The target is the anti-sigma F factor antagonist from Bacillota.

Target sequence: MEIDLKVIRNTLVVKISGELDLLVAEKLRREIDSKIQSQQVKNLVLNLEKVSFIDSSGLGVIIGRYKRMNAENGRMYIVGASPAVEKILIFSGINKLVPLYRSEQDIINI

Starting minibinder sequence: SPPVRTVKDVAELLIELAKRLQEGASLEEVIEELEEKLKDAEEEGKEEVYRLLKIFIDDVEEFLEDSEDSEEDRQIVAAFLRASAYVLRRRNQ

This is the structural model for those sequences.
Amino acid sequence: MEIDLKVIRNTLVVKISGELDLLVAEKLRREIDSKIQSQQVKNLVLNLEKVSFIDSSGLGVIIGRYKRMNAENGRMYIVGASPAVEKILIFSGINKLVPLYRSEQDIINI
Amino acid sequence: SPPVRTVKDVAELLIELAKRLQEGASLEEVIEELEEKLKDAEEEGKEEVYRLLKIFIDDVEEFLEDSEDSEEDRQIVAAFLRASAYVLRRRNQ
Repeated sequence: MEIDLKVIRNTLVVKISGELDLLVAEKLRREIDSKIQSQQVKNLVLNLEKVSFIDSSGLGVIIGRYKRMNAENGRMYIVGASPAVEKILIFSGINKLVPLYRSEQDIINI
Repeated sequence: SPPVRTVKDVAELLIELAKRLQEGASLEEVIEELEEKLKDAEEEGKEEVYRLLKIFIDDVEEFLEDSEDSEEDRQIVAAFLRASAYVLRRRNQ
């Protein structure tokens, strides 16, 4: 299981490897919320380039953190989603809430 | 409403509820139907269906903590239900 968090100025970058399932989602929820609470996080970037699978618990983390960032006047982004994960995000309309980019370098205004 | 006995039935329910939200149904109505199906699954011994519905209900309730059934909240829940249905459909391949 593989979650890496880095804060650079006001941007929290979270890189996840493997499957984004219930156990990972619970840990991810706790670790992201801890950083937001303890630091001035204006941008949350979820890097999914090494995520092979996402279930409903993982989708819940994405949406829940979007709502939290939005409530605190911050922004959220997803980068590196595989074609399979991207199809889920587009089909659902989550991409209309959380912008999708190919890589962290492609995000404008971070 | 149709009975929900299988994972496929759960996926169909989620799509239907997302459509009803887009058509003006309240979040309360959607949550009540999910809870009704949860109770049915428990009574019928449909353990996998029960567990899935419980996870969805818990997630939706987290999204809506302090919510007043805003249009944004309905859009968030609809997106979650659609995404979850898509994942469930692919799991059954």

All structures and outcomes here come from computation rather than measurement.

If the binder is given p.Phe80Leu, in its fourth helix, it is predicted to bind far worse. Phe80 lies against the target's Ser56, Leu59, Gly60 and Ile63, whereas the variant cannot be placed on the target with confidence. Glycine leaves a hollow in a helix surface, and a broad ring probably covers this one better than leucine can.

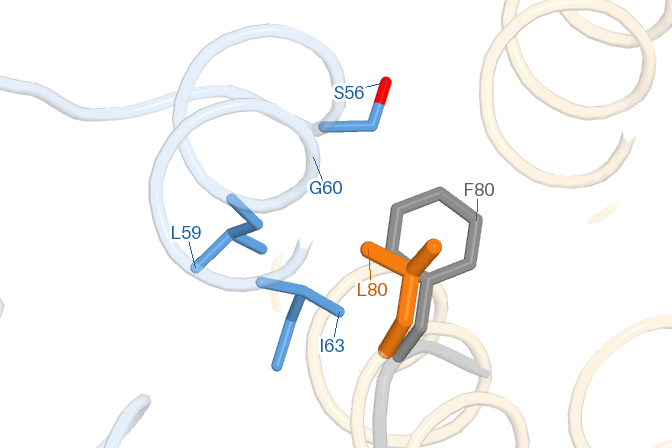
Close-up of p.Phe80Leu, with the old side chain in gray, the new one in orange, and target residues Ser56, Leu59, Gly60 and Ile63 in blue. These views use one predicted model apiece and draw its polar contacts as dashes; only those that persist from model to model count as bonds in the text.

On the computed evidence, p.Glu72Pro, earlier in the same helix, is a loss for binding. Glu72 hydrogen-bonds to the target's Asn70, but proline finds no lasting partner, and binder Ile76 also loses contact with target Ile63. Proline cannot replace that bond and may disturb the helix.

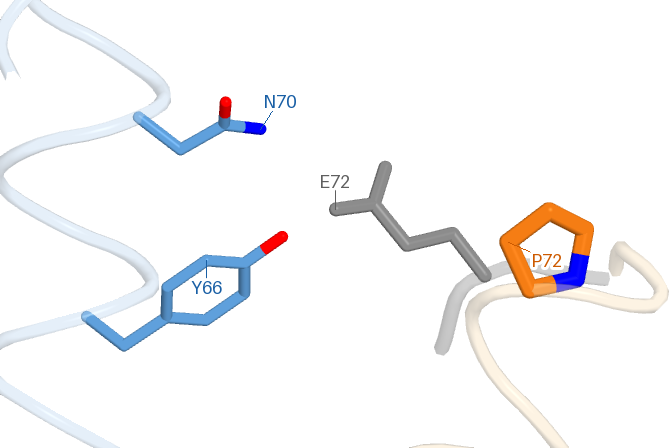
The p.Glu72Pro mutation beside target Tyr66 and Asn70.

With p.Ala83Ile present in the fourth helix, the binder's hold is expected to loosen greatly. The methyl group of Ala83 rests on the target's Leu59, while isoleucine yields no reliable model of the complex. The surroundings are hydrophobic, but they seem to lack room for a larger, branched side chain.

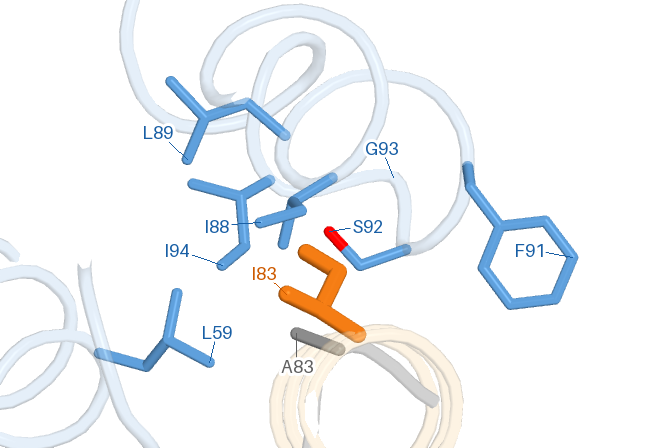
The p.Ala83Ile variant laid onto the earlier design's pose, with target residues including Leu59, Ile88, Ser92 and Ile94.

The p.Ala79Tyr variant, also altered in the fourth helix, is predicted to bind more tightly than the starting binder and becomes the working design. Ala79 only grazes the target's Ser92 and Ile94, whereas tyrosine lies across Ser92, Gly93 and Leu97. The ring appears to fill unused space, outweighing a lost salt bridge between binder Glu62 and target Arg29.

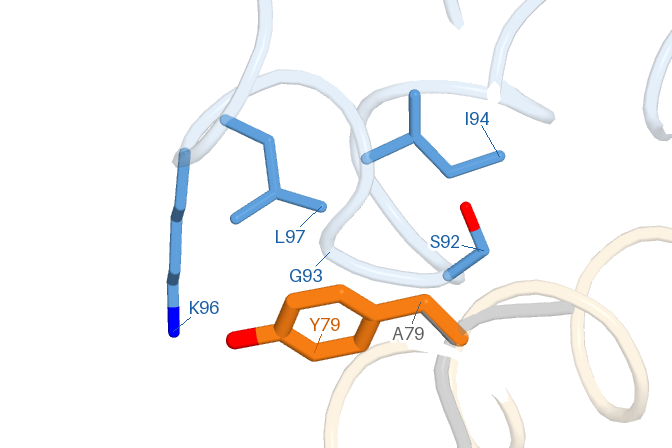
The p.Ala79Tyr mutation with target Ser92, Gly93, Ile94, Lys96 and Leu97.

Judged against the working design, the p.Ile15Val variant's modelled hold is about the same. Neither side chain at this first-helix position now touches the target consistently, which may explain why trimming it matters little. Binder Phe63 gains contact with target Gly60, but the mutation is not kept.

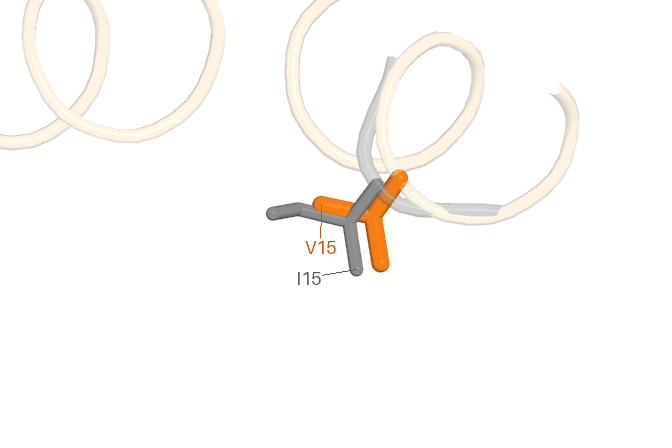
The p.Ile15Val mutation, with no target residue close enough to draw.

Given p.Phe63Leu, in its third helix, the binder is expected to bind worse. Phe63 contacts the target's Ile63 and Gly64 and forms a backbone hydrogen bond with Lys67. Leucine keeps that bond and Ile63 but no longer reaches Gly64. Elsewhere, binder Asp59 gains a hydrogen bond to target Ser57, and binder Glu62 is no longer near the like charge of target Asp33, yet these changes apparently do not compensate.

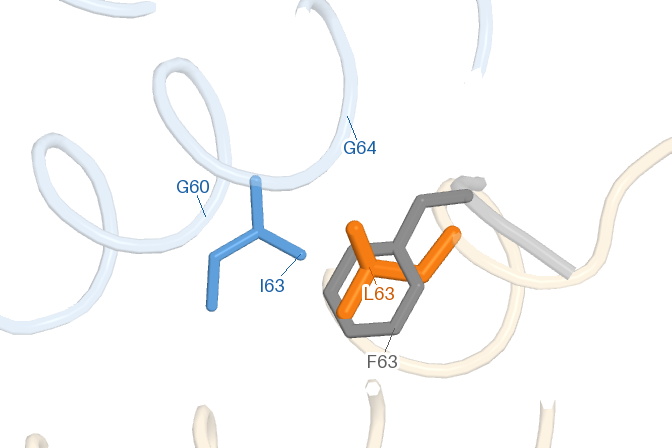
The p.Phe63Leu mutation facing target Gly60, Ile63 and Gly64.

As modelled, p.Ser84Thr is a large loss for binding. Ser84, in the fourth helix, only brushes the target's Ser56 and Leu59, yet threonine leaves the binder without a dependable docking position. A light contact may mark a tight space, where even an extra methyl group is too much.

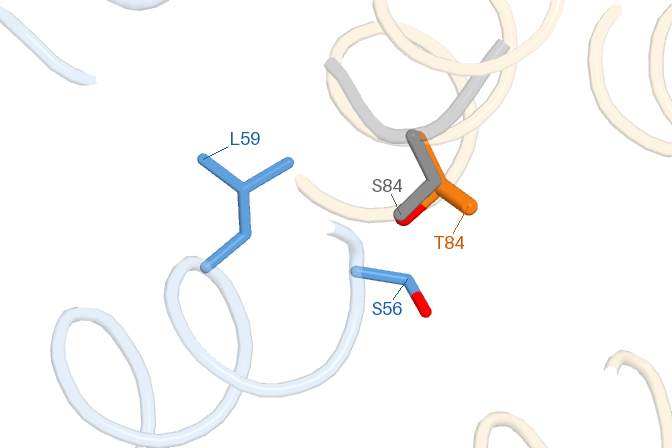
The p.Ser84Thr mutation beside target Ser56 and Leu59.

Once p.Tyr86Asp is present, the binder's hold is predicted to loosen sharply. Tyr86 extends from the fourth helix onto the target's Phe91, and no credible complex emerges with aspartate. A short, charged side chain is presumably a poor partner for that aromatic surface.

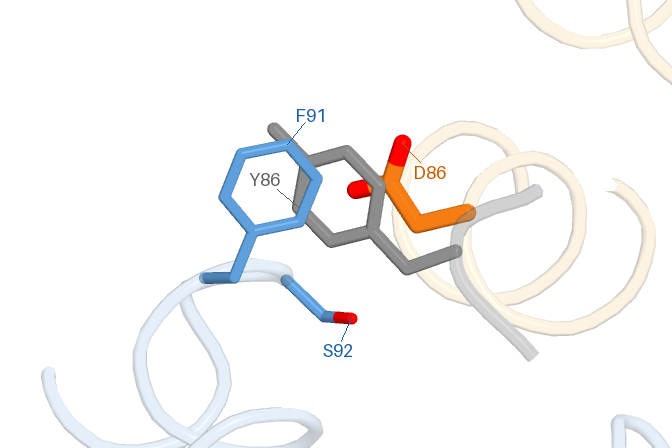
The p.Tyr86Asp mutation with target Phe91 and Ser92.

The complex with the p.Ala83Val variant is computed to be far weaker than that of the working design. Alanine's contact with target Leu59 gives way to an uncertain placement of the whole binder. Valine is smaller than isoleucine but seemingly still too bulky.

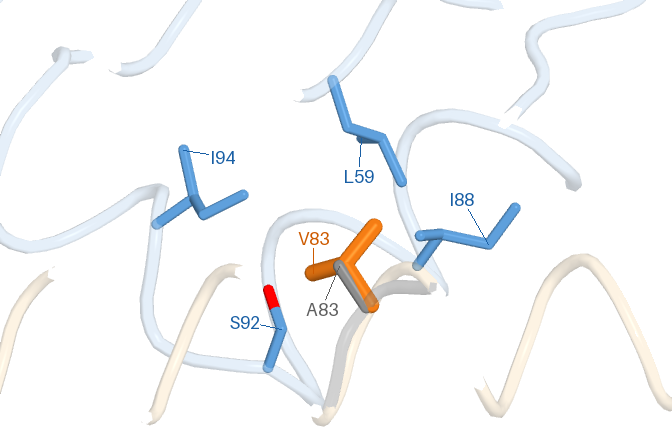
The p.Ala83Val variant laid onto the earlier design's pose, with target Leu59, Ile88, Ser92 and Ile94.

Compared with the working design, the p.Asp73Arg variant has a much looser predicted hold. Asp73, in the fourth helix, forms a salt bridge with the target's Lys67, while arginine gives no trustworthy bound arrangement. Reversing the charge probably turns attraction into repulsion.

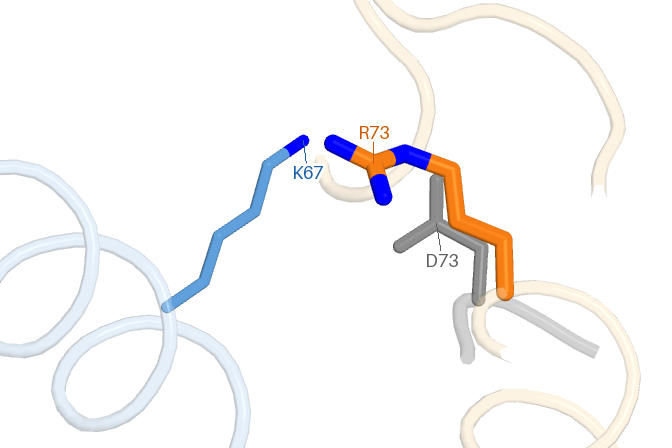
The p.Asp73Arg mutation beside target Lys67.

If the binder receives p.Phe63Gln, it is expected to bind far worse. Glutamine retains the contact with target Ile63 and the backbone bond to Lys67 but loses Gly64, and binder Glu62 loses its salt bridge to target Arg65. A polar amide likely suits this nonpolar patch less well than either phenylalanine or leucine.

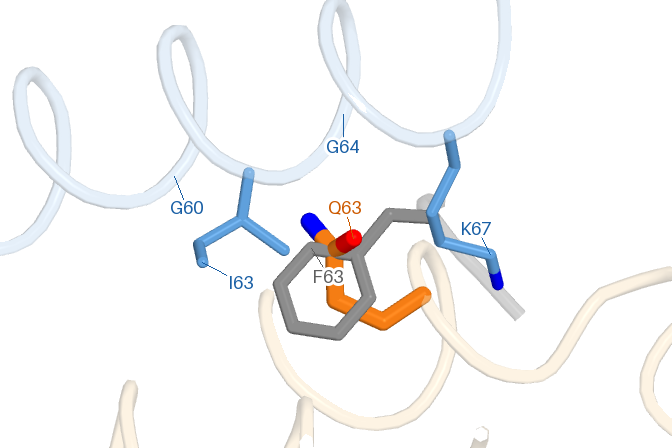
The p.Phe63Gln mutation with target Gly60, Ile63, Gly64 and Lys67.

By prediction, p.Ser84Gln is a heavy loss for binding. Serine's faint contact with target Ser56 and Leu59 is replaced by no well-defined complex. As both a branched and a long, flexible replacement fare badly, size is the likely obstacle.

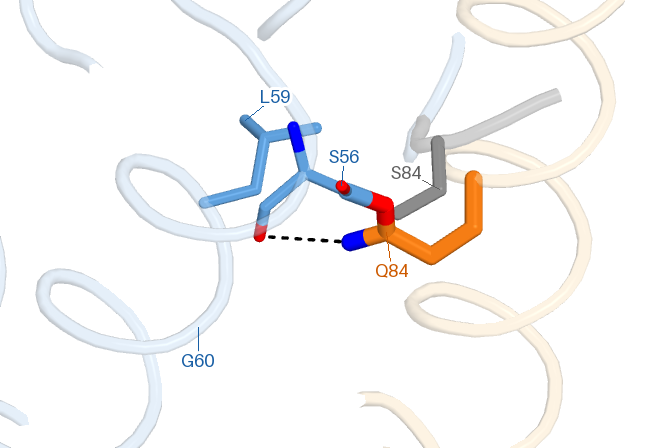
The p.Ser84Gln mutation facing target Ser56, Leu59 and Gly60.

With p.Tyr79His in place, the binder's modelled hold loosens, so tyrosine stays. Histidine touches the same target residues, Ser92, Gly93 and Leu97, and adds a hydrogen bond to the Ser92 backbone, while binder Phe63 gains target Gly60. These contacts do not explain the decline, although the smaller, more polar ring may bury less nonpolar surface.

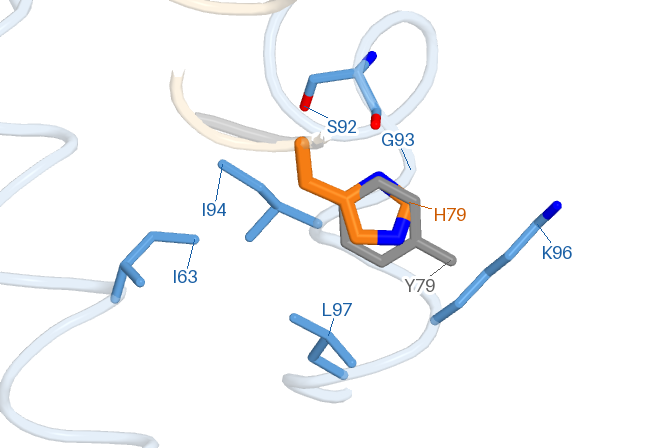
The p.Tyr79His mutation with target residues including Ser92, Gly93 and Leu97.

The p.Ala83Gly variant is predicted to bind more tightly than the working design, and the mutation is carried forward with Tyr79. Where alanine presses on target Leu59, glycine only skims Leu59, Ile88 and Ser92. Binder Asp59 gains a hydrogen bond to target Ser57 and binder Phe63 reaches target Gly60, though binder Arg82 stops resting on target Ser92. Together with the valine and isoleucine steps, this suggests that less bulk lets the helix seat better, despite glycine's usual cost to helix stability.

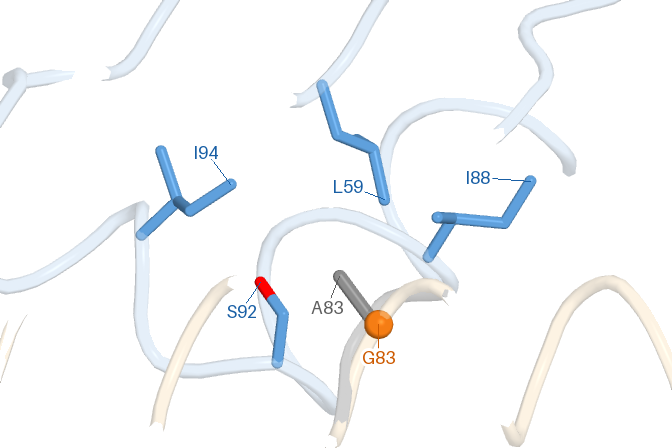
The p.Ala83Gly mutation with target Leu59, Ile88, Ser92 and Ile94.

Judged against this new working design, the p.Ile76Glu variant's computed hold is far looser. Ile76, in the fourth helix, meets the target's Ile63 and Leu97. Glutamate keeps Ile63 and forms a salt bridge with Lys67, but gives up Leu97. The links from binder Asp59 and Glu62 to target Ser57 and Arg65 also disappear. The new ion pair probably cannot repay the cost of placing a charge among hydrophobic residues.

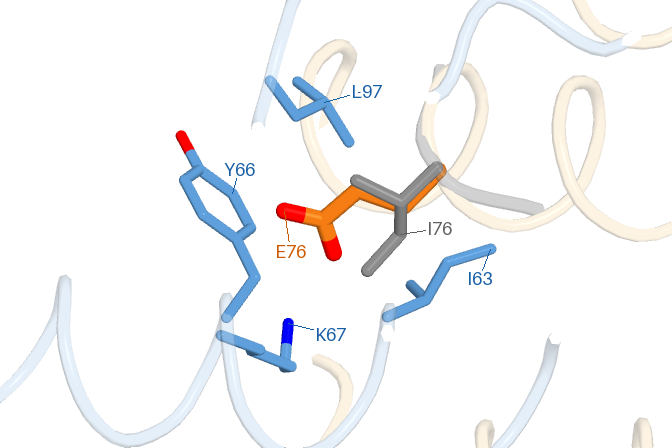
The p.Ile76Glu mutation with target Ile63, Tyr66, Lys67 and Leu97.

If the binder is given p.Ile76Tyr, it is expected to bind better, and the mutation joins the working design. Tyrosine preserves the contacts with target Ile63 and Leu97 and extends to Tyr66 and Lys67, while binder Ile15 regains contact with target Phe91. The ring seems to retain isoleucine's hydrophobic role while covering more of the patch.

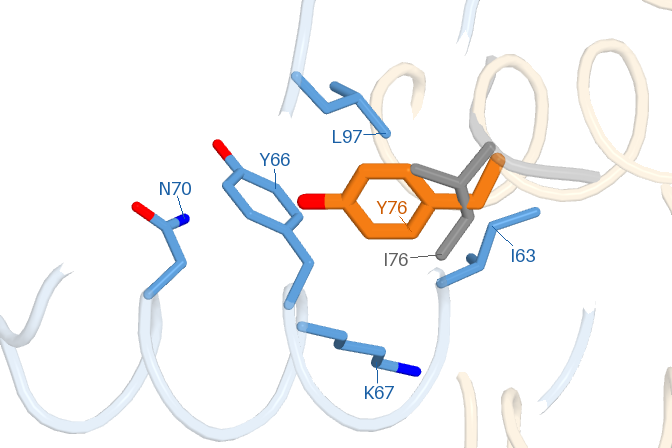
The p.Ile76Tyr mutation with target Ile63, Tyr66, Lys67, Asn70 and Leu97.

On the computed evidence, p.Leu52Glu, in the third helix, is a loss for binding. Neither residue makes a persistent contact with the target, but binder Asp59 loses both its hydrogen bond and its packing with target Ser57. The effect is presumably indirect, perhaps through a shift of this helix.

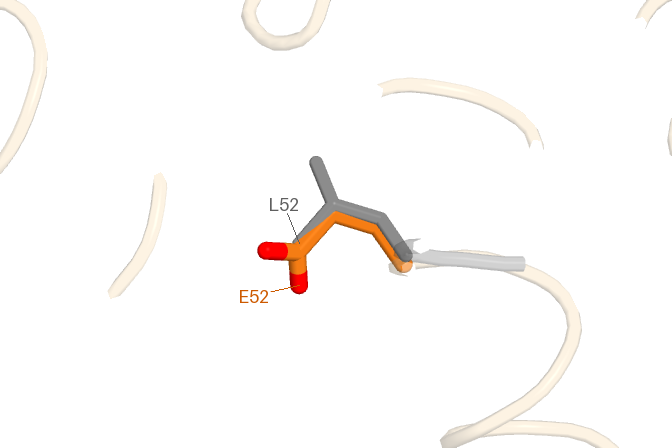
The p.Leu52Glu mutation, with no target residue close enough to draw.

With p.Phe63Leu introduced into the present working design, the predicted hold stays about the same, and phenylalanine is retained. Leucine keeps target Ile63 and the backbone bond to Lys67 but loses Gly60 and Gly64. Binder Glu62 parts from both Arg65 and the like-charged Asp33 of the target, and binder Leu64 loses its backbone bond to Lys67. The contacts do not show why a previously harmful mutation is now tolerated, though Gly83 and Tyr76 may have made the interface less dependent on this ring.

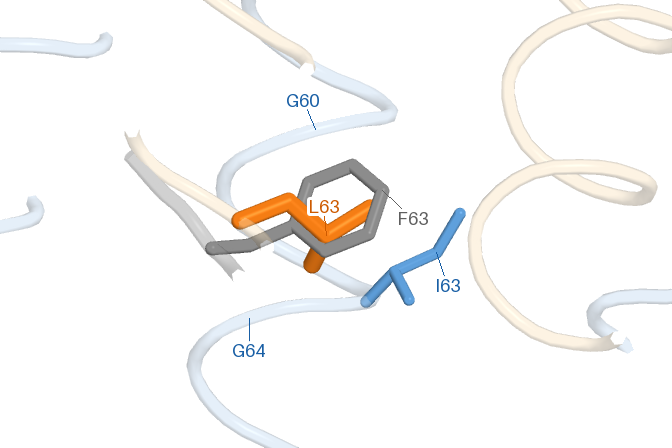
The p.Phe63Leu mutation beside target Gly60, Ile63 and Gly64.

The p.Leu64Lys variant is predicted to bind less tightly than the working design. Leu64, in the third helix, makes a backbone hydrogen bond with target Lys67, whereas lysine has no stable contact and binder Asp66 forms such a bond instead. Binder Phe56 and Asp59 also lose touch with target Ser56 and Ser57, suggesting that leucine helps position the helix.

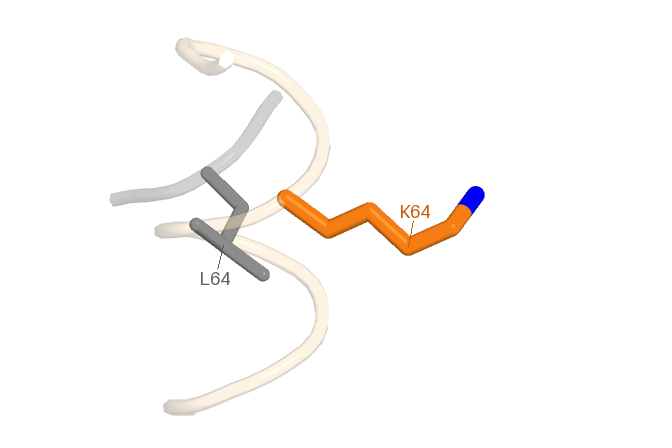
The p.Leu64Lys mutation, with the old binder laid onto the new pose and no target residue close enough to draw.

The best design overall carries p.Ile76Tyr, p.Ala79Tyr and p.Ala83Gly. Its interface is modelled with confidence, and it is predicted to bind far better than the starting minibinder.

Final sequence: SPPVRTVKDVAELLIELAKRLQEGASLEEVIEELEEKLKDAEEEGKEEVYRLLKIFIDDVEEFLEDSEDSEEDRQYVAYFLRGSAYVLRRRNQ

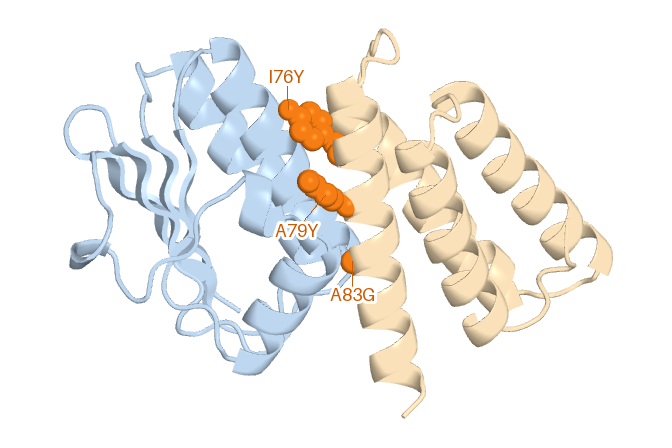
The whole final complex, with the target in pale blue, the binder in pale orange and the side chains that differ from the start as orange spheres.

Against this target, the predictions favor a binder whose fourth helix combines broad aromatic side chains with very small ones. Tyr76 covers the target's Ile63, Tyr66, Lys67 and Leu97, and Tyr79 lies over its Ser92, Gly93 and Leu97. Phe80 spans the surface around target Gly60, and Tyr86 meets target Ile88 and Phe91. Between these rings, binder position 83 does best as glycine and position 84 as serine among the residues tried, while position 73 favors aspartate opposite target Lys67. The third helix supports the interface with a hydrophobic residue at 63, most dependably phenylalanine, and with leucines at 52 and 64 that appear to act largely indirectly.

The predictions disfavor added bulk at binder positions 83 and 84, smaller replacements for the rings at 79, 80 and 86, a positive charge at 73, proline at 72, and polar or charged substitutes at 52, 63, 64 and 76. At 76 and 79, broad aromatic coverage appears to be worth more than an added salt bridge or hydrogen bond.